Fitting a nanobody to a cyanovirin-N domain-containing protein

How do you grip a surface that is quite comfortable in water? Our target, a cyanovirin-N domain-containing protein, offers a patch of strands and loops lined with threonines, asparagines, charged side chains and a pair of tyrosines. A binder that covers those polar groups has to make up for the water it displaces.

Here is the target: MKTSFIALAMASVSFAAITPDMHQAGLARAPTGKGNVYWHTCGNCKCNASGSREGFTGDSGCMQIDGNIRALGLTRTGSKQTTCSVFTSNNCSGGVAQSVGVGSGTYACTALNQNSGSIRCYYNA

And here is our starting nanobody: QLQLVESGGGLVQAGGSMRLSCAASRNITHYWVGWHRQAPGKQRELVAKIFYEIPIMADSVKGRFTISRDNTKNTVYLQMNSLKVEDTAVYYCAAGRAPDDWDYWGQGTQVTVSS

Predicted structure:
């Protein structure tokens, strides 16, 4: 017999803690949790990004990248796991050639280990 | 509160170079910092932004401008090369905790490019 955990969703606190007048200045700046990805023709993310996708939540969907991309920069504004799968194809088909992610911080630059045609990224899928 | 002060603006001839500086009153290591510009009668537009070591340049300035930062001085730089008359604007430094959300702004520095 499994013990009944009454997982009462304690929704009570969040609603009462925010009033429009008192918290607008403090809470208006809180970042919405999102992932951001940038792709670079250099191996170290210090050159100008060739392209980007900012503000993805959940699954970004497949994104084509230029075949001469050598690094990905990943950032996040929240705390959820942020990762990209890298593919040699241009449509995210086939096996994942490389997996990259933000570690314990809010930023990572990862060199790509082979020619790549597409990526698909996740903000805590 | 975080304060931002721009410097380095002025008059320069077309084809010339200029470097703008944005000095922050506090540590900006964890902020997005961006340069925006506004020409008379136009909307303010993003020119470049940087987070940690990742620079993003607007298409209109790619290849001519670069953005960099020195965290030991709490300062972000905009190096402007091959300047054109259409680069004439007031340039503003801004900072925020998201790449598209700017909480703090400097007062601006005028850049005028003469032909």
């Amino acid at each position: 017999m499994k013990t009944s955990f009454i997982a009462l969703a304690m929704a009570s606190v969040s609603f009462a803690a925010i009033t429009p007048d008192m918290h607008q200045a403090g809470l208006a700046r809180a970042p919405t949790g999102k992932g951001n990805v940038y792709w670079h023709t250099c191996g170290n993310c210090k050159c100008n990004a060739s392209g980007s996708r900012e503000g993805f939540t959940g699954d970004s969907g497949c994104m084509q990248i230029d075949g001469n991309i050598r690094a990905l920069g990943l950032t996040r504004t929240g705390s959820k796991q942020t990762t990209c799968s890298v593919f040699t194809s241009n449509n995210c088909s086939g096996g994942v050639a490389q997996s990259v992610g933000v570690g314990s911080g809010t930023y990572a630059c990862t060199a790509l280990n082979q020619n790549s045609g597409s990526i698909r990224c996740y903000y805590n899928a | 509160q975080l304060q931002l002060v721009e410097s380095g603006g002025g008059l320069v001839q077309a084809g010339g170079s200029m470097r703008l500086s944005c000095a922050a009153s506090r540590n900006i290591t964890h902020y997005w910092v961006g340069w925006h510009r506004q020409a008379p009668g136009k909307q303010r537009e993003l020119v470049a932004k940087i987070f940690y070591e990742i620079p993003i340049m607007a298409d209109s300035v790619k290849g001519r401008f670069t953005i960099s930062r020195d965290n030991t001085k709490n300062t972000v730089y905009l190096q402007m090369n091959s300047l054109k008359v259409e680069d004439t604007a007031v340039y503003y430094c801004a900072a925020g905790r998201a790449p598209d959300d700017w909480d703090y702004w400097g007062q601006g520095t005028q850049v005028t490019v003469s032909s």

Residues are numbered sequentially along each chain, without an antibody numbering scheme. Every structure and change in binding here is a computational prediction, and none has been measured.

At the outset, the binder's W32 in CDR1 and I54 and I56 in CDR2 gather around target Y38, while its Y52, E53 and I54 meet target Y107. Binder K49 forms a salt bridge with target E54, and P99 in CDR3 rests against target N36 and E54. Each variant is made from the current lead, the best design so far, and compared with it.

We begin with P55S/D100T against the starting design: predicted binding is stronger. In CDR2, proline 55 lies against target K46 and C47. Serine trades that packing for a hydrogen bond to target N48 and keeps the backbone hydrogen bond to target A49. In CDR3, threonine grazes target E54, where aspartate has no lasting contact. Removing a negative charge near that glutamate may help, though we cannot divide the credit. Both edits go forward.

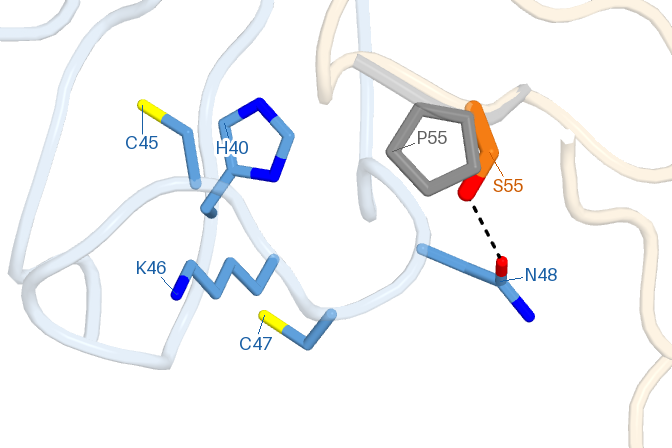
P55S near target K46, C47 and N48, with the old side chain gray, the new one orange and target residues blue. Dashes in these pictures mark polar contacts in a single prediction; the description keeps to bonds found in a majority of the models.

Following H30D/T100S, predicted affinity increases over the current lead. Serine 100 turns a glancing contact with target E54 into a hydrogen bond, perhaps because its hydroxyl orients more freely without the neighboring methyl. In CDR1, aspartate just reaches target T106, whereas histidine has no regular partner. We keep both.

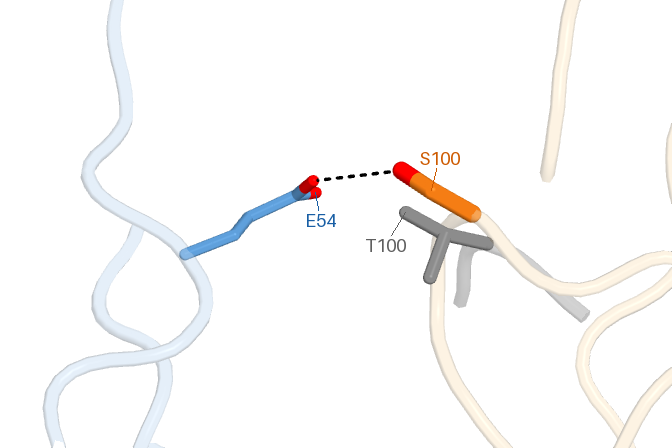
T100S beside target E54.

For S55V/P99S, the computed verdict is a large loss. The model cannot place this binder reliably, so we have no new contacts to read. Valine lacks the hydroxyl that bonds to target N48, and serine lacks the ring that sits on target N36 and E54. Either could matter.

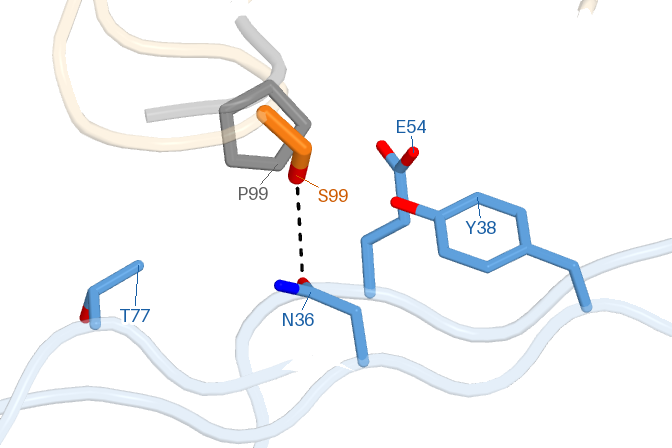
P99S among target N36, Y38, E54 and T77.

The M57Y variant is predicted to bind far less readily than the current lead. Tyrosine leans on target N48 as methionine does, but its CDR2 neighbors suffer: S55 loses its hydrogen bonds to target N48 and A49, and I54 leaves target G73. A rigid ring probably cannot fit where a flexible chain does without displacing the loop.

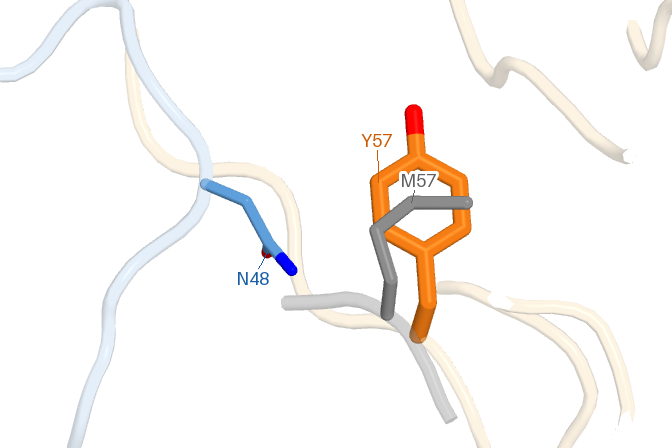
M57Y next to target N48.

Now E53V/P99L versus the current lead: much weaker, by prediction. Binder position 53, in CDR2, moves from target K46 to Y107 and gives up a charge that could complement the lysine. Leucine 99 keeps target E54 but loses N36. Binder Y52 gains a hydrogen bond to target T106, yet S100 loses its bond to target E54 and R97 comes off target P31, suggesting a disturbed CDR3.

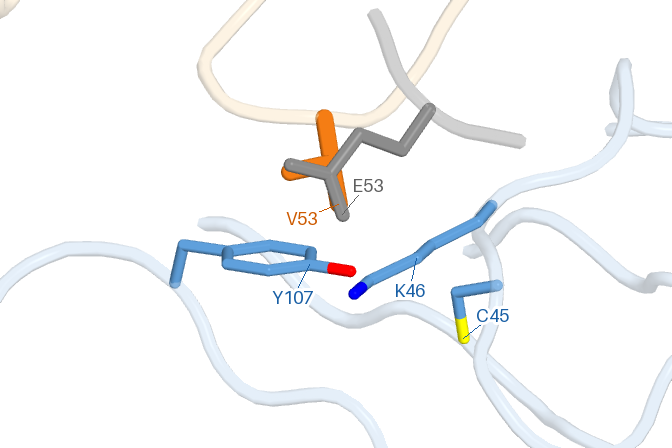
E53V with target C45, K46 and Y107.

With D30H/P99S, modelled affinity decreases sharply, and no dependable binding arrangement emerges. The histidine only restores the starting residue, at a position that skims target T106. Suspicion therefore falls on removing the proline from target N36 and E54, although that edit is not isolated.

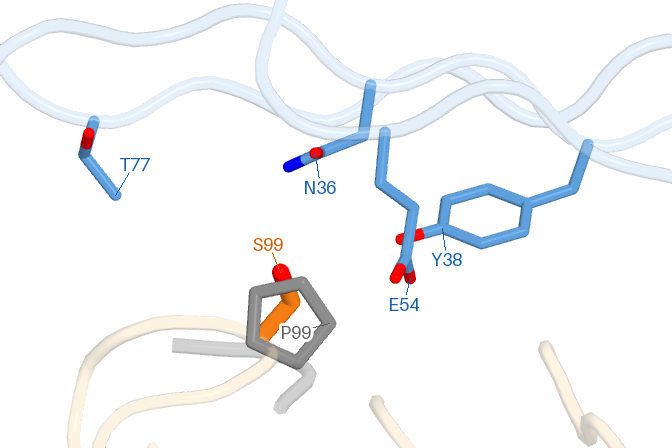
P99S with target N36, Y38, E54 and T77 around it.

Take Y52N/I54V, both in CDR2. The predicted verdict is a heavy loss. Asparagine still meets target Y107, with less surface than tyrosine offers. Valine keeps target Y38 and Y107 but, one carbon smaller than isoleucine, no longer reaches G73. Glycine has no side chain, so the binder may need that extra reach to fill the space above it.

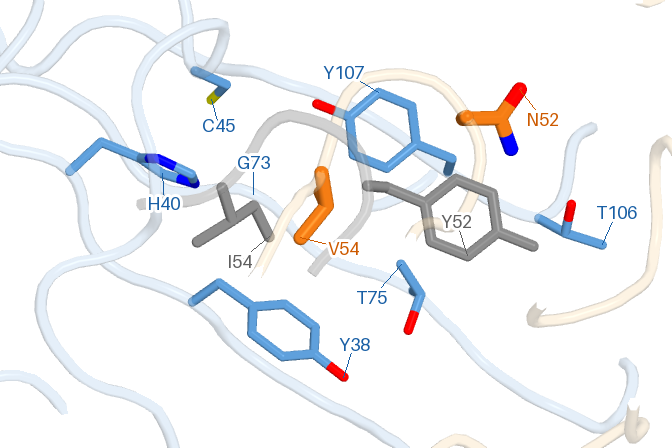
Y52N/I54V near target Y38, G73, T106 and Y107.

The Y52A/I56M variant is expected to bind about as readily as the current lead. Even alanine maintains contact with target Y107, and methionine adds target S52 to the existing contact with Y38. The binder shifts, so the edits may offset each other, but a ring at position 52 looks dispensable here. Neither edit is kept.

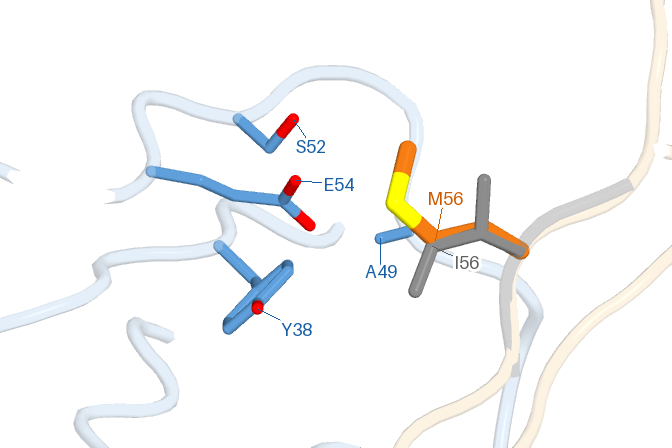
I56M with target Y38, A49, S52 and E54, the old binder overlaid on the new pose.

A98S/P99R against the current lead: predicted binding is far weaker. In the lead's CDR3, alanine brushes target T77 and proline sits against target N36 and E54. The variant finds no trustworthy placement. Although arginine could in principle pair with that glutamate, its long, flexible chain is probably a poor substitute for a compact ring that restrains the backbone.

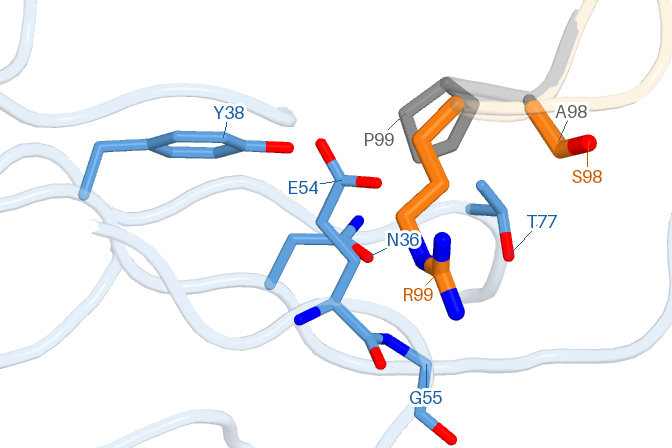
A98S/P99R near target N36, Y38, E54 and T77, the variant overlaid on the earlier design's pose.

Following Y104F, predicted affinity is roughly maintained. This CDR3 tyrosine only brushes target L27. Without its hydroxyl, the ring settles against target A28, a nonpolar contact that brings no evident advantage. Tyrosine stays.

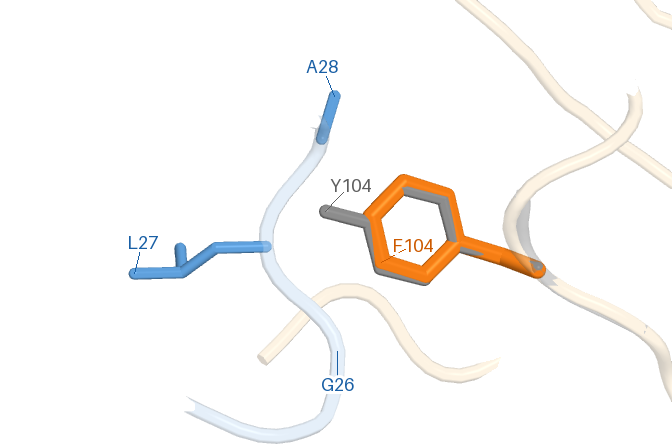
Y104F beside target G26, L27 and A28, the old binder overlaid on the new pose.

For Y104K, the computed verdict is neutral. The binder shifts, and lysine finds no lasting partner in place of the faint contact with target L27. That both a ring and a charged chain are tolerated suggests a position at the margin of the interface. The current lead stands.

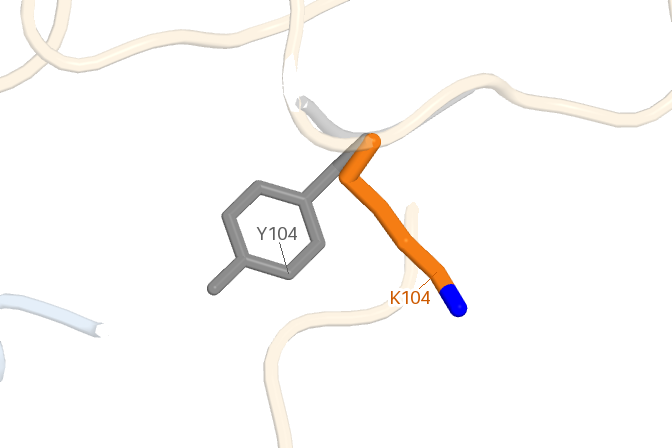
Y104K, the old binder overlaid on the new pose, with no target residue close enough to draw.

The Y52R/S55I variant is predicted to associate less readily than the current lead. Arginine still lies against target Y107. Isoleucine keeps the backbone bond to target A49, but can only press against N48, where serine makes a hydrogen bond. Meanwhile binder I54, M57 and R97 lose their contacts with target G73, N48 and P31, respectively. A branched, nonpolar side chain at 55 may crowd the loop, though the arginine could share the blame.

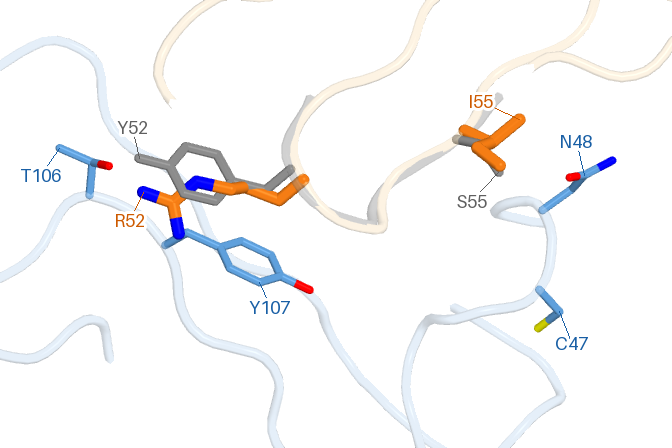
Y52R/S55I near target C47, N48, T106 and Y107.

Now S55K/A98E versus the current lead: stronger, by prediction. Lysine exchanges the hydrogen bond to target N48 for one to the backbone of target K46, while lying along N48 and preserving the backbone bond to A49. Glutamate 98 reaches where alanine hardly can, resting on target T77 and hydrogen bonding to both T77 and T32. Binder D30 also gains a hydrogen bond to target T106. The longer side chains seem to supply packing and polar partners together. Both edits go forward.

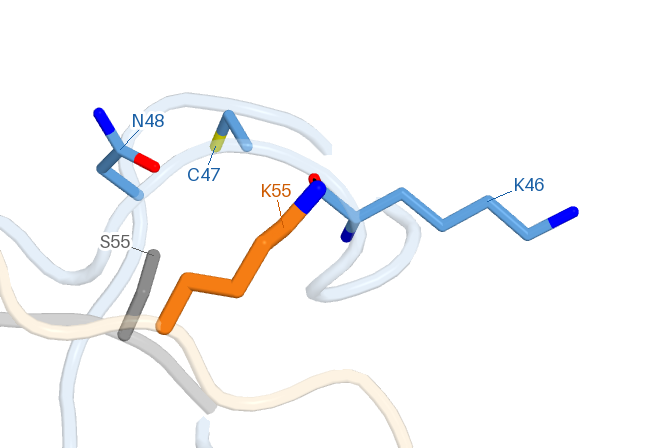
S55K beside target K46, C47 and N48.

With Y52I/P99R, modelled affinity falls steeply, and the binder's placement is too uncertain for us to read contacts. Isoleucine replaces the ring facing target Y107, but that position has tolerated alanine in another variant. The likelier cause is again the loss of proline against target N36 and E54.

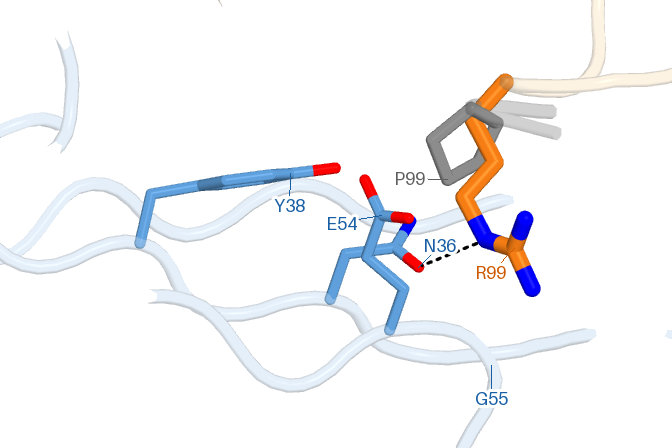
P99R among target N36, Y38, E54 and G55.

Take I56V on its own. The predicted verdict is a gain. Valine meets target Y38 just as isoleucine does, and neighboring binder K55 stops leaning on target N48. The smaller side chain might sit more easily, but the contacts do not explain the improvement. We keep the valine.

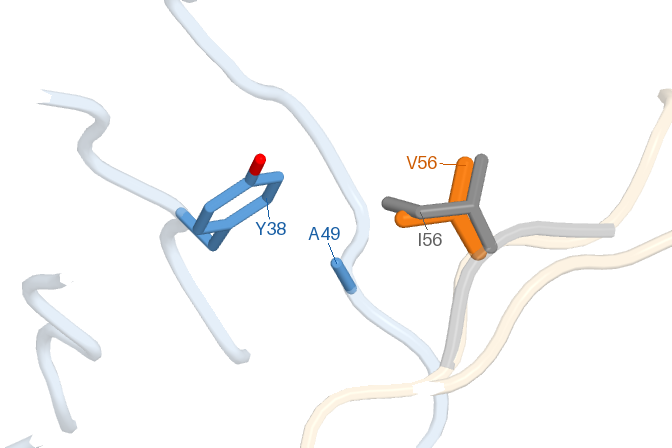
I56V near target Y38 and A49.

The Y52H variant is expected to bind about as readily as the current lead. Here tyrosine both rests on target Y107 and hydrogen bonds to target T106. Histidine retains only the first contact, which suggests that the hydrogen bond adds little. We stay with tyrosine.

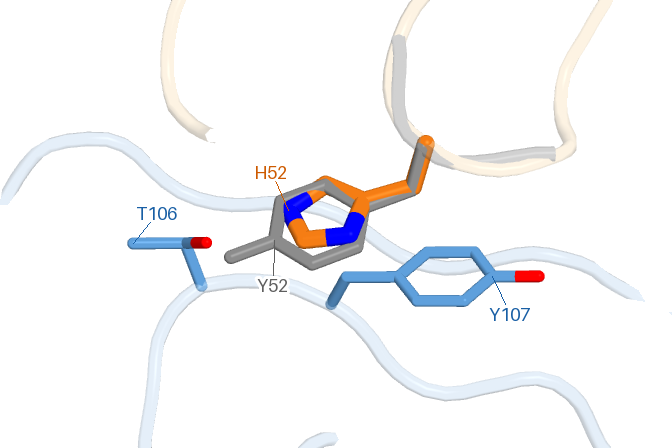
Y52H beside target T106 and Y107.

F51V/Y104W against the current lead: roughly equivalent in predicted binding. In CDR2, phenylalanine covers target T75 and T106, while valine holds no lasting contact; nor does either ring at position 104. The binder shifts, its S100 loses the bond to target E54, and its Y52 moves onto target T75, perhaps compensating for the missing phenylalanine. Neither edit is kept.

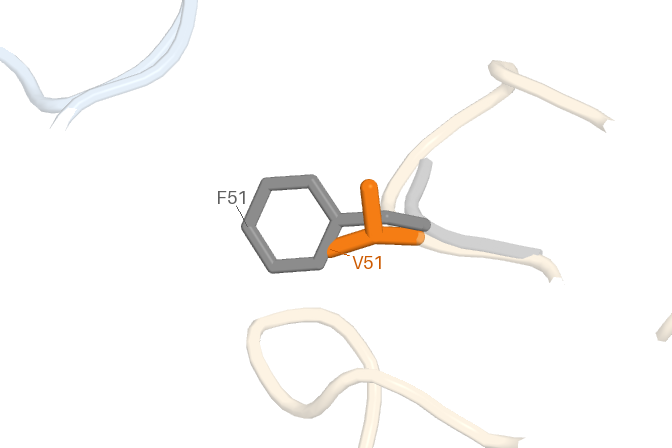
F51V, the old binder overlaid on the new pose, with no target residue near enough to show.

Following W32L/P99H, predicted affinity decreases greatly, and the model settles on no reliable complex. Leucine offers target Y38 less surface than tryptophan does, and histidine lacks the backbone restraint of the proline facing target N36 and E54. Two contacts are altered at once, so we cannot say what each costs.

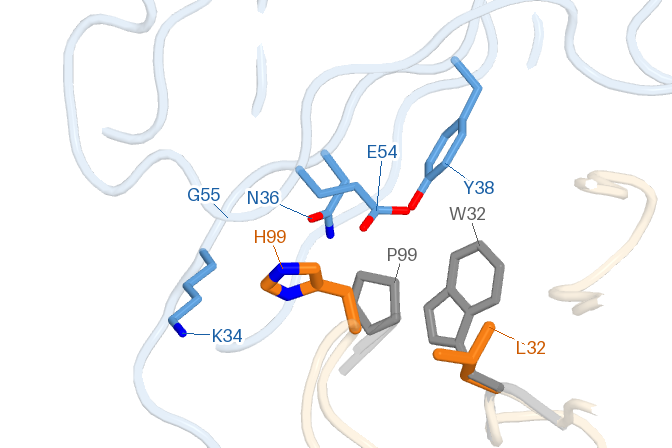
W32L/P99H near target K34, N36, Y38 and E54, the variant overlaid on the earlier design's pose.

The best design of the series differs from the start by H30D/P55K/I56V/A98E/D100S. It is predicted to bind far more strongly than the starting nanobody, and its interface is modelled with confidence.

Here is its sequence: QLQLVESGGGLVQAGGSMRLSCAASRNITDYWVGWHRQAPGKQRELVAKIFYEIKVMADSVKGRFTISRDNTKNTVYLQMNSLKVEDTAVYYCAAGREPSDWDYWGQGTQVTVSS

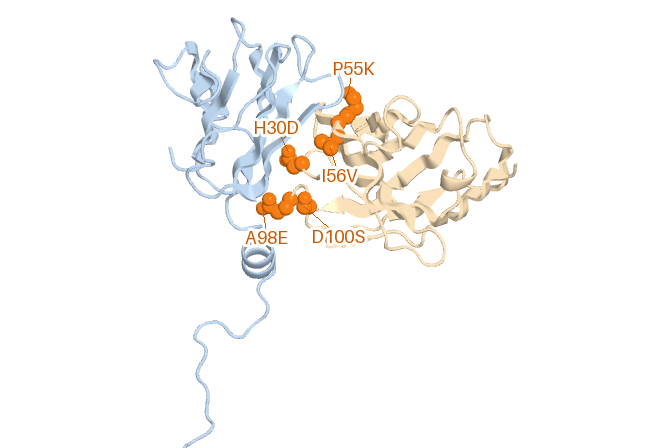
The whole final complex, with the target pale blue, the binder pale orange and side chains that differ from the start as orange spheres.

So what does this target want? The predictions favor a nonpolar center around its two tyrosines: binder W32 and a compact valine at 56 on target Y38, and isoleucine at 54 spanning target Y38, G73 and Y107. They also favor proline at binder position 99, against target N36 and E54. Every variant that replaces it fares far worse, though each carries a second edit.

Around that center, they favor matched polar partners. Target E54 takes a salt bridge from binder K49 and a hydrogen bond from the small S100. Target T77 and T106 pair with the binder's acidic E98 and D30. Binder E53 lies against target K46 and hydrogen bonds to Y107, while binder K55 bonds to the target's backbone at K46 and A49. Binder positions 51, 52 and especially 104 appear to allow some latitude.

The predictions argue against a bulky ring in place of the flexible M57 and, less certainly because the edits come in pairs, against branched nonpolar residues at 55, valine at 53 or 54, and anything tried here in place of proline 99.